The starting design was a 120-residue nanobody that the model could not place reliably on its target, the dual-action ribosomal maturation protein DarP from Piscirickettsiaceae. All structures and binding effects here were computed, not measured.

Target: MNQEEARAAELISKTQIKREADDLVALGKRIADLSQDQFDGMPLTDDLRQAIVVARKLSKGGAIKRQFKYIGKLLRSTDVEGINQAIERQLDKDRAATARLHMIEQWRDKLVEQGDAALSEFLVNYPQADRQHIRQLQRKANQELEKQKPPAAARKIFQYIKELSVND

Starting nanobody: QWQLVESGGGLVQAGGSLRLSCTASGFIDPMLYMGWYRQTAGNEREWVALIFKFMDTRYADSVKGRFTISRDNAKNTVYLQMNSLKPEDTAVYYCTAKKLFYGRNWVEYWGQGTPVTVSS

Predicted complex (target, then binder):
């Protein structure tokens, strides 16, 4: 092993050592942020799977913080390397699909925030999209934000763009 | 890691000014929005001002022209500059942030609240 390979191996090992409690909480957040299909395919123990399902349903920041701290505790007694490898394999397989989901999320957020300006820009990229339908959803999404209602319209915007992207 | 901490509240005379701060720690991804709500005794929280992911701002009618929301990305801090304060602005002010993960969970975060009292 030459000096550069020894340095690379030491750096990887030091990176793994720094994955203490904070890394385990971050891993829990990564697992919770997976798509349902990806999540269903993770090699999780029953306790860990249930804990993450609970975290996915929470909407209050304090409760979420406590839940991920608990998930981090559970991760201490699991095959973390196996989970990391499963995530890496899934991300490699679905790199294009993951990038598409991120782009759809960005369009949804932009449409909610920037109204007609975002809609005009969106229609340049998705000319097949129904302008009136999106405009209606934009109005509803903003009403829901103002009244602190669940984001039903924002979810519908995401799903609509996702359906348009499949036809690409 | 994910917490919102408010500061800057206090007692001020009518016509005066205060600047509220809200520092977000542990947040990795941009939120859909951050902002301020307020609550008077016996009433529901009402929104005051919001700043969105792409920097658009929105204000409740009762504070337009008097309050300004802004963001310092380097400090991960949102500010509410409150000018021309009225006794009606007396409330506990709460910082909030919201995100929708991959179109699924709607996650909302709240600070502990910072009291503002405007004397007449």
């Amino acid at each position: 092993m030459n000096q550069e390979e020894a340095r690379a191996a030491e750096l990887i090992s030091k990176t793994q050592i720094k994955r203490e409690a904070d890394d385990l909480v971050a891993l829990g957040k990564r697992i919770a942020d997976l798509s349902q299909d990806q999540f269903d395919g993770m090699p999780l123990t029953d306790d860990l799977r249930q804990a993450i399902v609970v975290a996915r349903k929470l909407s209050k920041g304090g409760a979420i913080k406590r839940q991920f701290k608990y998930i981090g505790k559970l991760l201490r007694s699991t095959d973390v390397e196996g989970i990391n490898q499963a995530i890496e394999r899934q991300l490699d397989k679905d790199r294009a699909a993951t990038a598409r989901l991120h782009m759809i999320e960005q369009w949804r957020d932009k449409l909610v925030e920037q109204g007609d300006a975002a809609l005009s820009e969106f229609l340049v990229n998705y000319p097949q999209a129904d302008r009136q339908h999106i405009r209606q959803l934009q109005r509803k999404a903003n009403q829901e934000l103002e009244k602190q209602k669940p984001p039903a319209a924002a979810r519908k915007i995401f799903q609509y763009i996702k359906e348009l992207s499949v036809n690409d | 890691q994910w917490q919102l901490v408010e500061s800057g509240g206090g007692l001020v005379q009518a016509g005066g000014s205060l600047r509220l701060s809200c520092t977000a720690s542990g947040f990795i991804d941009p939120m859909l929005y951050m902002g301020w709500y307020r609550q008077t005794a016996g009433n529901e929280r009402e929104w005051v001002a919001l700043i969105f992911k792409f920097m658009d701002t929105r204000y409740a009618d009762s504070v337009k022209g008097r309050f300004t929301i802004s963001r310092d990305n380097a400090k991960n801090t949102v500010y509410l500059q409150m000018n021309s304060l009225k006794p009606e602005d007396t409330a506990v002010y709460y910082c909030t942030a919201k995100k929708l993960f991959y179109g699924r969970n709607w996650v909302e975060y709240w600070g502990q609240g910072t009291p503002v009292t405007v004397s007449s």

Numbering is sequential along each chain and follows no antibody scheme. Every swap was made in the nanobody, on whichever design was the current lead.

## Design 1: K53Y/W106Y

Lys53 in CDR2 and Trp106 in CDR3, neither with a definable partner, both became tyrosine. Predicted binding was weaker than for the start. The placement stayed uncertain, so contacts could not explain the drop.

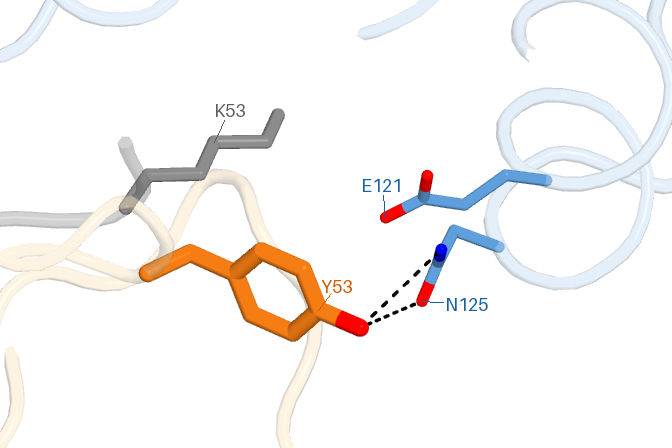
K53Y near target Glu121 and Asn125, with the old binder laid onto the new pose (old side chain gray, new one orange, target residues blue). The close-ups each come from a single predicted structure, whose polar contacts are dashed; the text counts only contacts that most of the models share.

## Design 2: F101G/W106A

Again from the start, two CDR3 aromatics with no assignable contacts, Phe101 and Trp106, were cut back. Predicted binding improved greatly, and this became the current lead. The nanobody now had a defined pose, with its Gly101 backbone hydrogen-bonded to target Arg108 and its Ala106 against target Pro151. Removing bulk probably let the loop approach, though neither swap was tested alone.

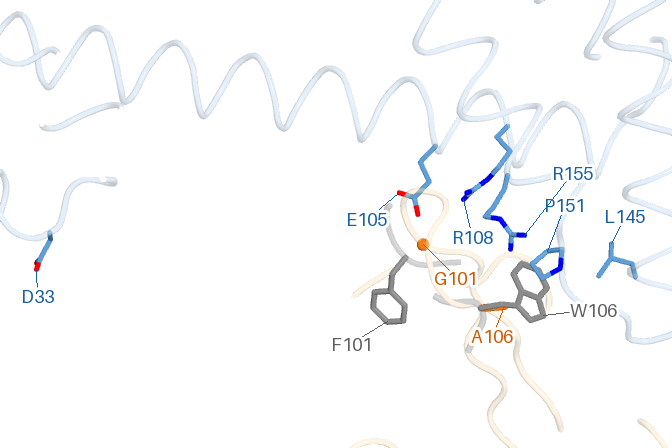
F101G/W106A with target residues including Arg108 and Pro151.

## Design 3: M55Y/G103R

Met55 in CDR2 had made a backbone hydrogen bond to target Glu113, while Gly103 in CDR3 grazed target Arg155 and Phe158. The swaps were predicted to impair binding severely. No reliable pose remained. An arginine beside target Arg155 may have been repelled, or the tyrosine may have crowded CDR2.

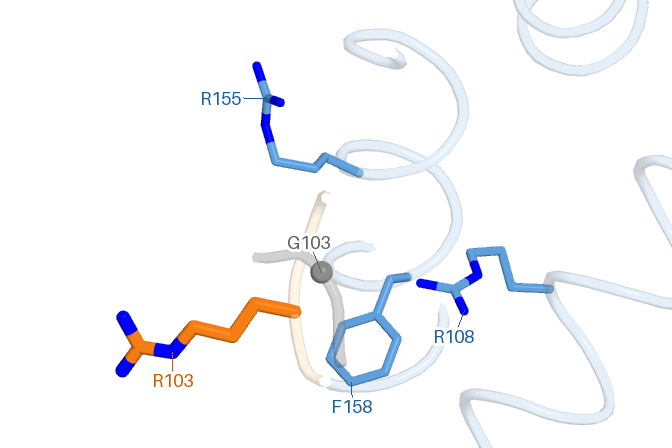
G103R overlaid on the earlier pose, near target Arg108, Arg155 and Phe158.

## Design 4: K98V/K99R

In CDR3, Lys98 had brushed target Leu145 and Lys149, and Lys99 had formed a salt bridge with target Glu105. Predicted binding was reduced. Neither replacement held a consistent contact. Valine may have been too short, and arginine, despite keeping the charge, may have had the wrong geometry.

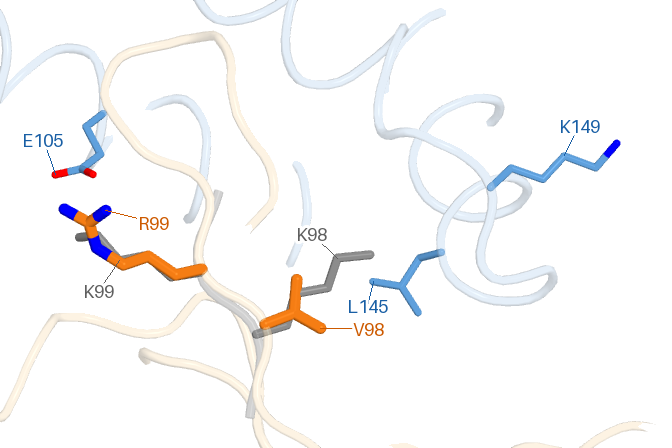
K98V/K99R with target Glu105, Leu145 and Lys149.

## Design 5: M55G/D56T

Met55 and Asp56 in CDR2 had both bonded to target Glu113 through backbone, and Asp56 also lay against it, putting two negative charges close together. Predicted binding was stronger, and both swaps were carried forward. The backbone bonds survived, Thr56 kept the packing and added a hydrogen bond to Glu113, and binder Lys98 settled against target Leu145. Trading repulsion for a hydrogen bond was the likely benefit, although glycine's flexibility could also have helped.

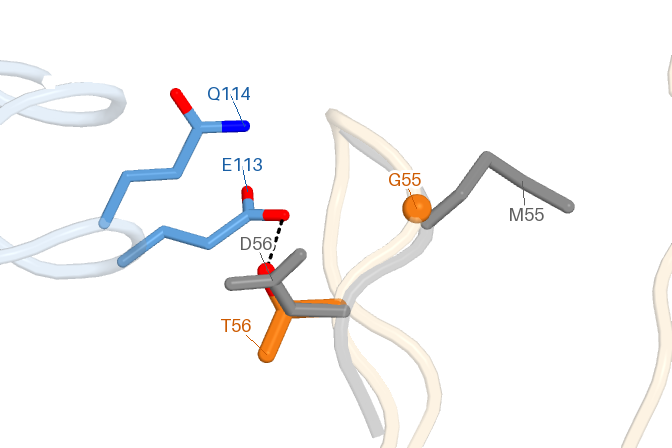
M55G/D56T with target Glu113 and Gln114.

## Design 6: L100V/Y102F

Leu100 in CDR3 had rested on target Arg108 and Pro151, and nearby Tyr102 on target Leu101 and Phe158. These conservative swaps weakened predicted binding. Val100 kept its partners and made a backbone bond to Arg108, while Phe102 additionally reached target His102 and Glu105. However, binder Leu32 and Lys98 both lost target Leu145, suggesting that local gains came at a cost elsewhere.

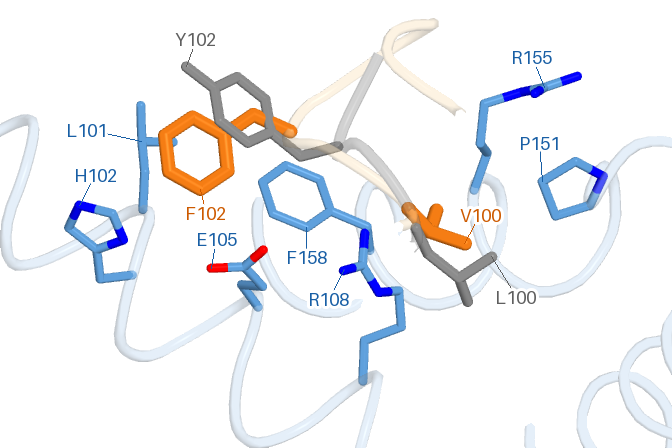
L100V/Y102F with target residues including Leu101, Arg108, Pro151 and Phe158.

## Design 7: F54G/K99D

Phe54 in CDR2 had lain across target Asp109, Lys110 and Glu113, while binder Lys99 by now only skimmed target Glu105. Predicted binding fell. Gly54 kept just the backbone bond to Glu113, and Asp99 put a negative charge near Glu105 and Asp109. Binder Trp47 gained target Glu146, but binder Leu32 lost target Leu145, and binder Lys53 lost its bonds to target Gln106 and Glu113. Both the missing ring and the repulsion plausibly contributed.

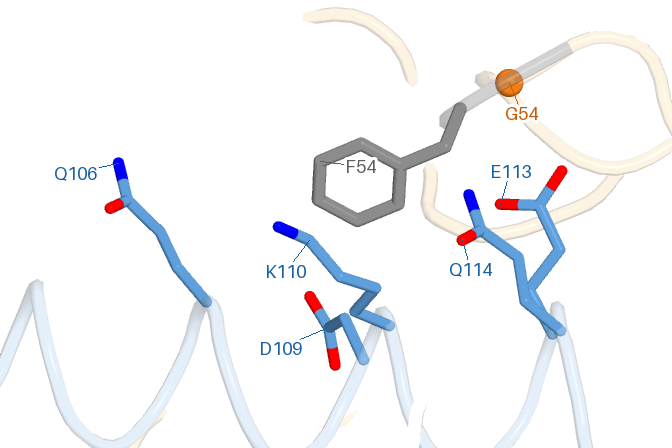
F54G with target residues including Asp109, Lys110 and Glu113.

## Design 8: L32H/F54N

Leu32 in CDR1 had touched target Asp109 and Leu145, and binder Phe54 had covered target Asp109, Lys110 and Glu113. With both replaced, predicted binding was much weaker. The pose became uncertain, perhaps because polar side chains could not reproduce that nonpolar packing.

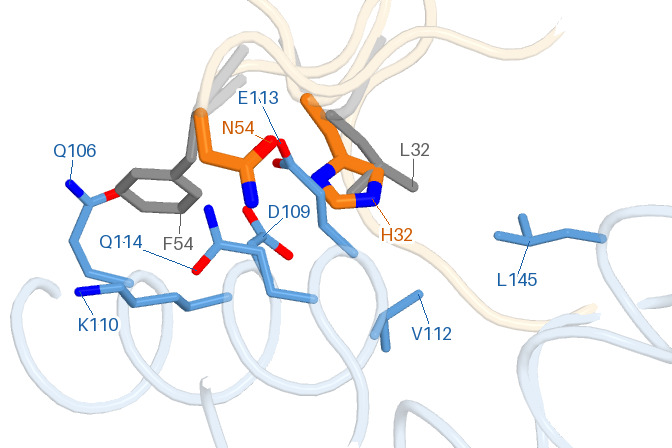
L32H/F54N overlaid on the earlier pose, near target Asp109, Lys110, Glu113 and Leu145.

## Design 9: G55Y/R58K

In CDR2, Gly55 had a backbone bond to target Glu113, and Arg58 a hydrogen bond to target Asn142. Predicted binding was sharply reduced. Tyr55 kept the backbone bond, but Lys58 found no lasting partner. Lysine may have lacked arginine's reach, although tyrosine at position 55 had now accompanied two large losses and could have shared the blame.

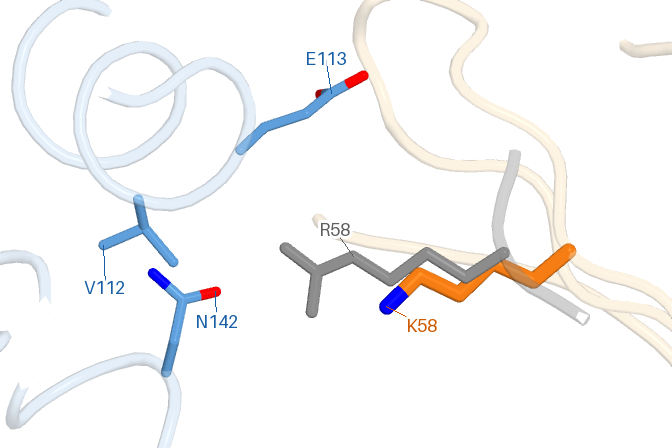
R58K with target Val112, Glu113 and Asn142.

## Design 10: R58F/R104D

Binder Arg58 had bonded to target Asn142, and Arg104 in CDR3 had made glancing contact with target Arg155. The pair was predicted to impair binding heavily. The nanobody could no longer be placed with confidence. Phenylalanine's inability to make the Asn142 bond may have mattered, but the charge reversal at position 104 could not be judged separately.

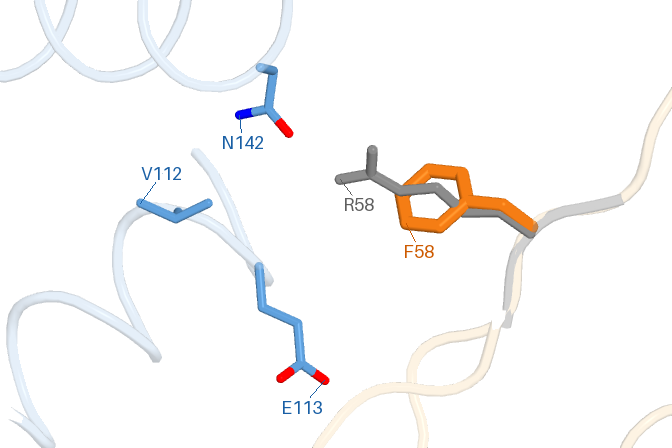
R58F overlaid on the earlier pose, near target Val112, Glu113 and Asn142.

## Design 11: F54M/T56L

Binder Phe54 and Thr56 had both pressed against target Glu113 and hydrogen-bonded to it, the ring also covering target Asp109 and Lys110. Predicted binding dropped steeply. There was no dependable pose to inspect, but losing the flat ring, the threonine hydroxyl or both probably loosened CDR2.

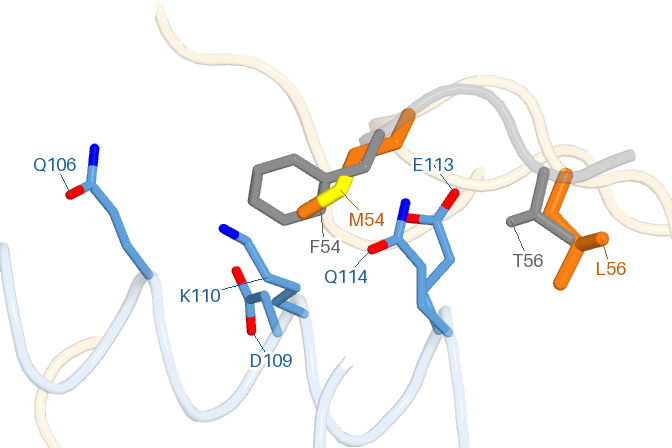
F54M/T56L with target residues including Asp109, Lys110 and Glu113.

## Design 12: P30S/Y102R

Pro30 in CDR1 had no regular partner, and Tyr102 in CDR3 had leaned on target Leu101 and Phe158. Predicted binding improved, making this the current lead. Ser30 likewise made no stable contact, while Arg102 kept both partners and added packing and a salt bridge with target Glu105. A long, positively tipped side chain seemed to suit this mixed nonpolar and acidic patch, though Ser30 might have helped indirectly.

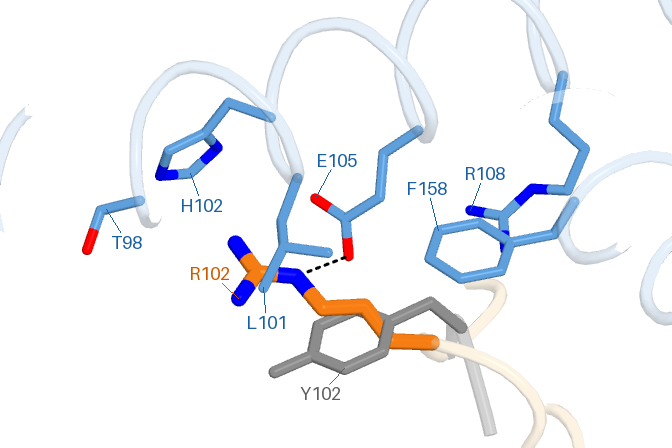
Y102R with target residues including Leu101, Glu105 and Phe158.

## Design 13: L32F/R102S

Binder Leu32 had sat against target Asp109, Val112 and Leu145, and binder Arg102 against target Leu101, Glu105 and Phe158. Predicted binding was essentially unchanged, and the current lead stayed. Phe32 kept the same partners, but Ser102 touched only Phe158. Binder Lys98 also lost target Leu145, and binder Leu100 lost a backbone bond to target Arg108. Either the larger Phe32 compensated, or the Glu105 salt bridge mattered less than it appeared to.

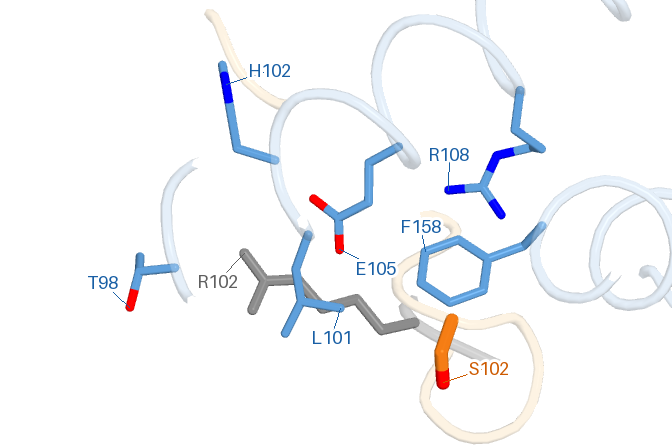
R102S with target residues including Leu101, Glu105 and Phe158.

## Design 14: F54N/L100S

Binder Phe54 had spanned target Gln106, Asp109, Lys110 and Glu113, while binder Leu100 lay on target Arg108 and Pro151, with a backbone bond to the arginine. Predicted binding was far weaker. No clear pose emerged, possibly because small polar residues stripped packing from CDR2 and CDR3 at once.

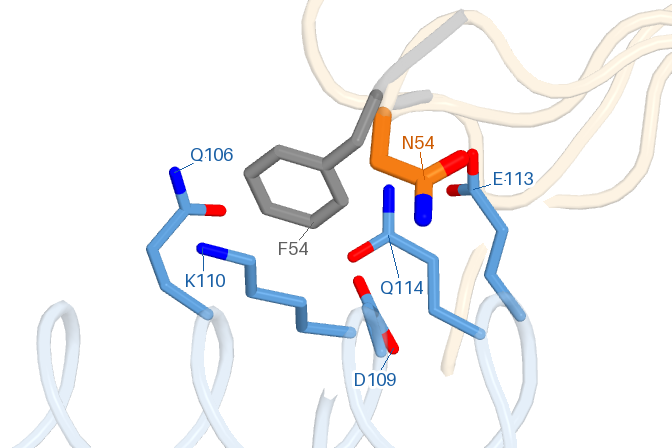
F54N overlaid on the earlier pose, near target Gln106, Asp109, Lys110 and Glu113.

## Design 15: F52N/A106V

Phe52 in CDR2 had contacted target Glu113, and Ala106 in CDR3 had fitted against target Pro151. A large reduction in predicted binding followed. The placement was again unreliable. Asparagine may have left a gap, or branched valine may have crowded Pro151.

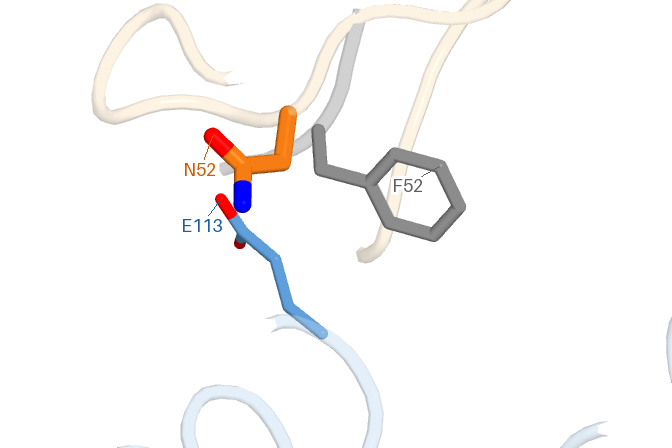
F52N overlaid on the earlier pose, beside target Glu113.

## The best design and what the predictions favor

Design 12 ranked highest, carrying P30S/M55G/D56T/F101G/Y102R/W106A. Its predicted binding was far stronger than the start's, although confidence in its modelled interface was only moderate.

Final nanobody: QWQLVESGGGLVQAGGSLRLSCTASGFIDSMLYMGWYRQTAGNEREWVALIFKFGTTRYADSVKGRFTISRDNAKNTVYLQMNSLKPEDTAVYYCTAKKLGRGRNAVEYWGQGTPVTVSS

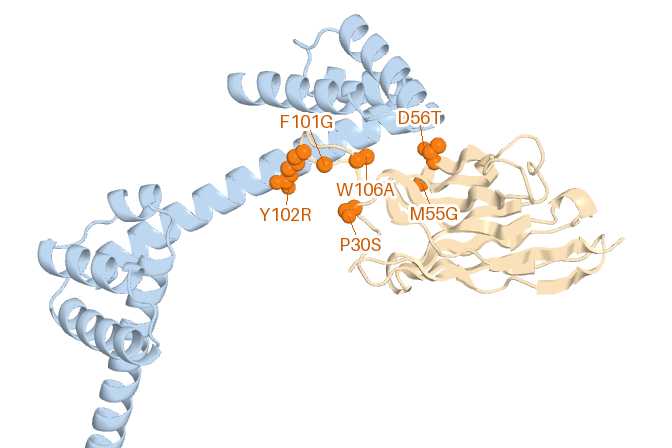
The final complex, with the target pale blue, the binder pale orange and side chains that differ from the start as orange spheres.

The predictions favor a CDR2 fitted closely to the target's helix around Asp109 and Glu113. On the binder, that means aromatics at 52 and 54, Lys53 pairing with target Asp109, glycine at 55, a neutral hydrogen-bonding threonine at 56, and Arg58 reaching target Asn142. Leucine, or possibly phenylalanine, at binder position 32 covers target Val112 and Leu145, while framework Tyr37 bonds to target Gln148.

In CDR3, they favor lysines at 98 and 99, with Leu100 and the small Gly101 and Ala106 along target Arg108 and Pro151. Arginine suits position 102, though its salt bridge appears dispensable.

Because swaps came in pairs, these single-position preferences remain inferences. With that caveat, the predictions argue against acidic side chains facing target Glu105, Asp109 or Glu113, added bulk at binder positions 55, 101, 103 or 106, and giving up the binder's Phe52, Phe54 or Arg58.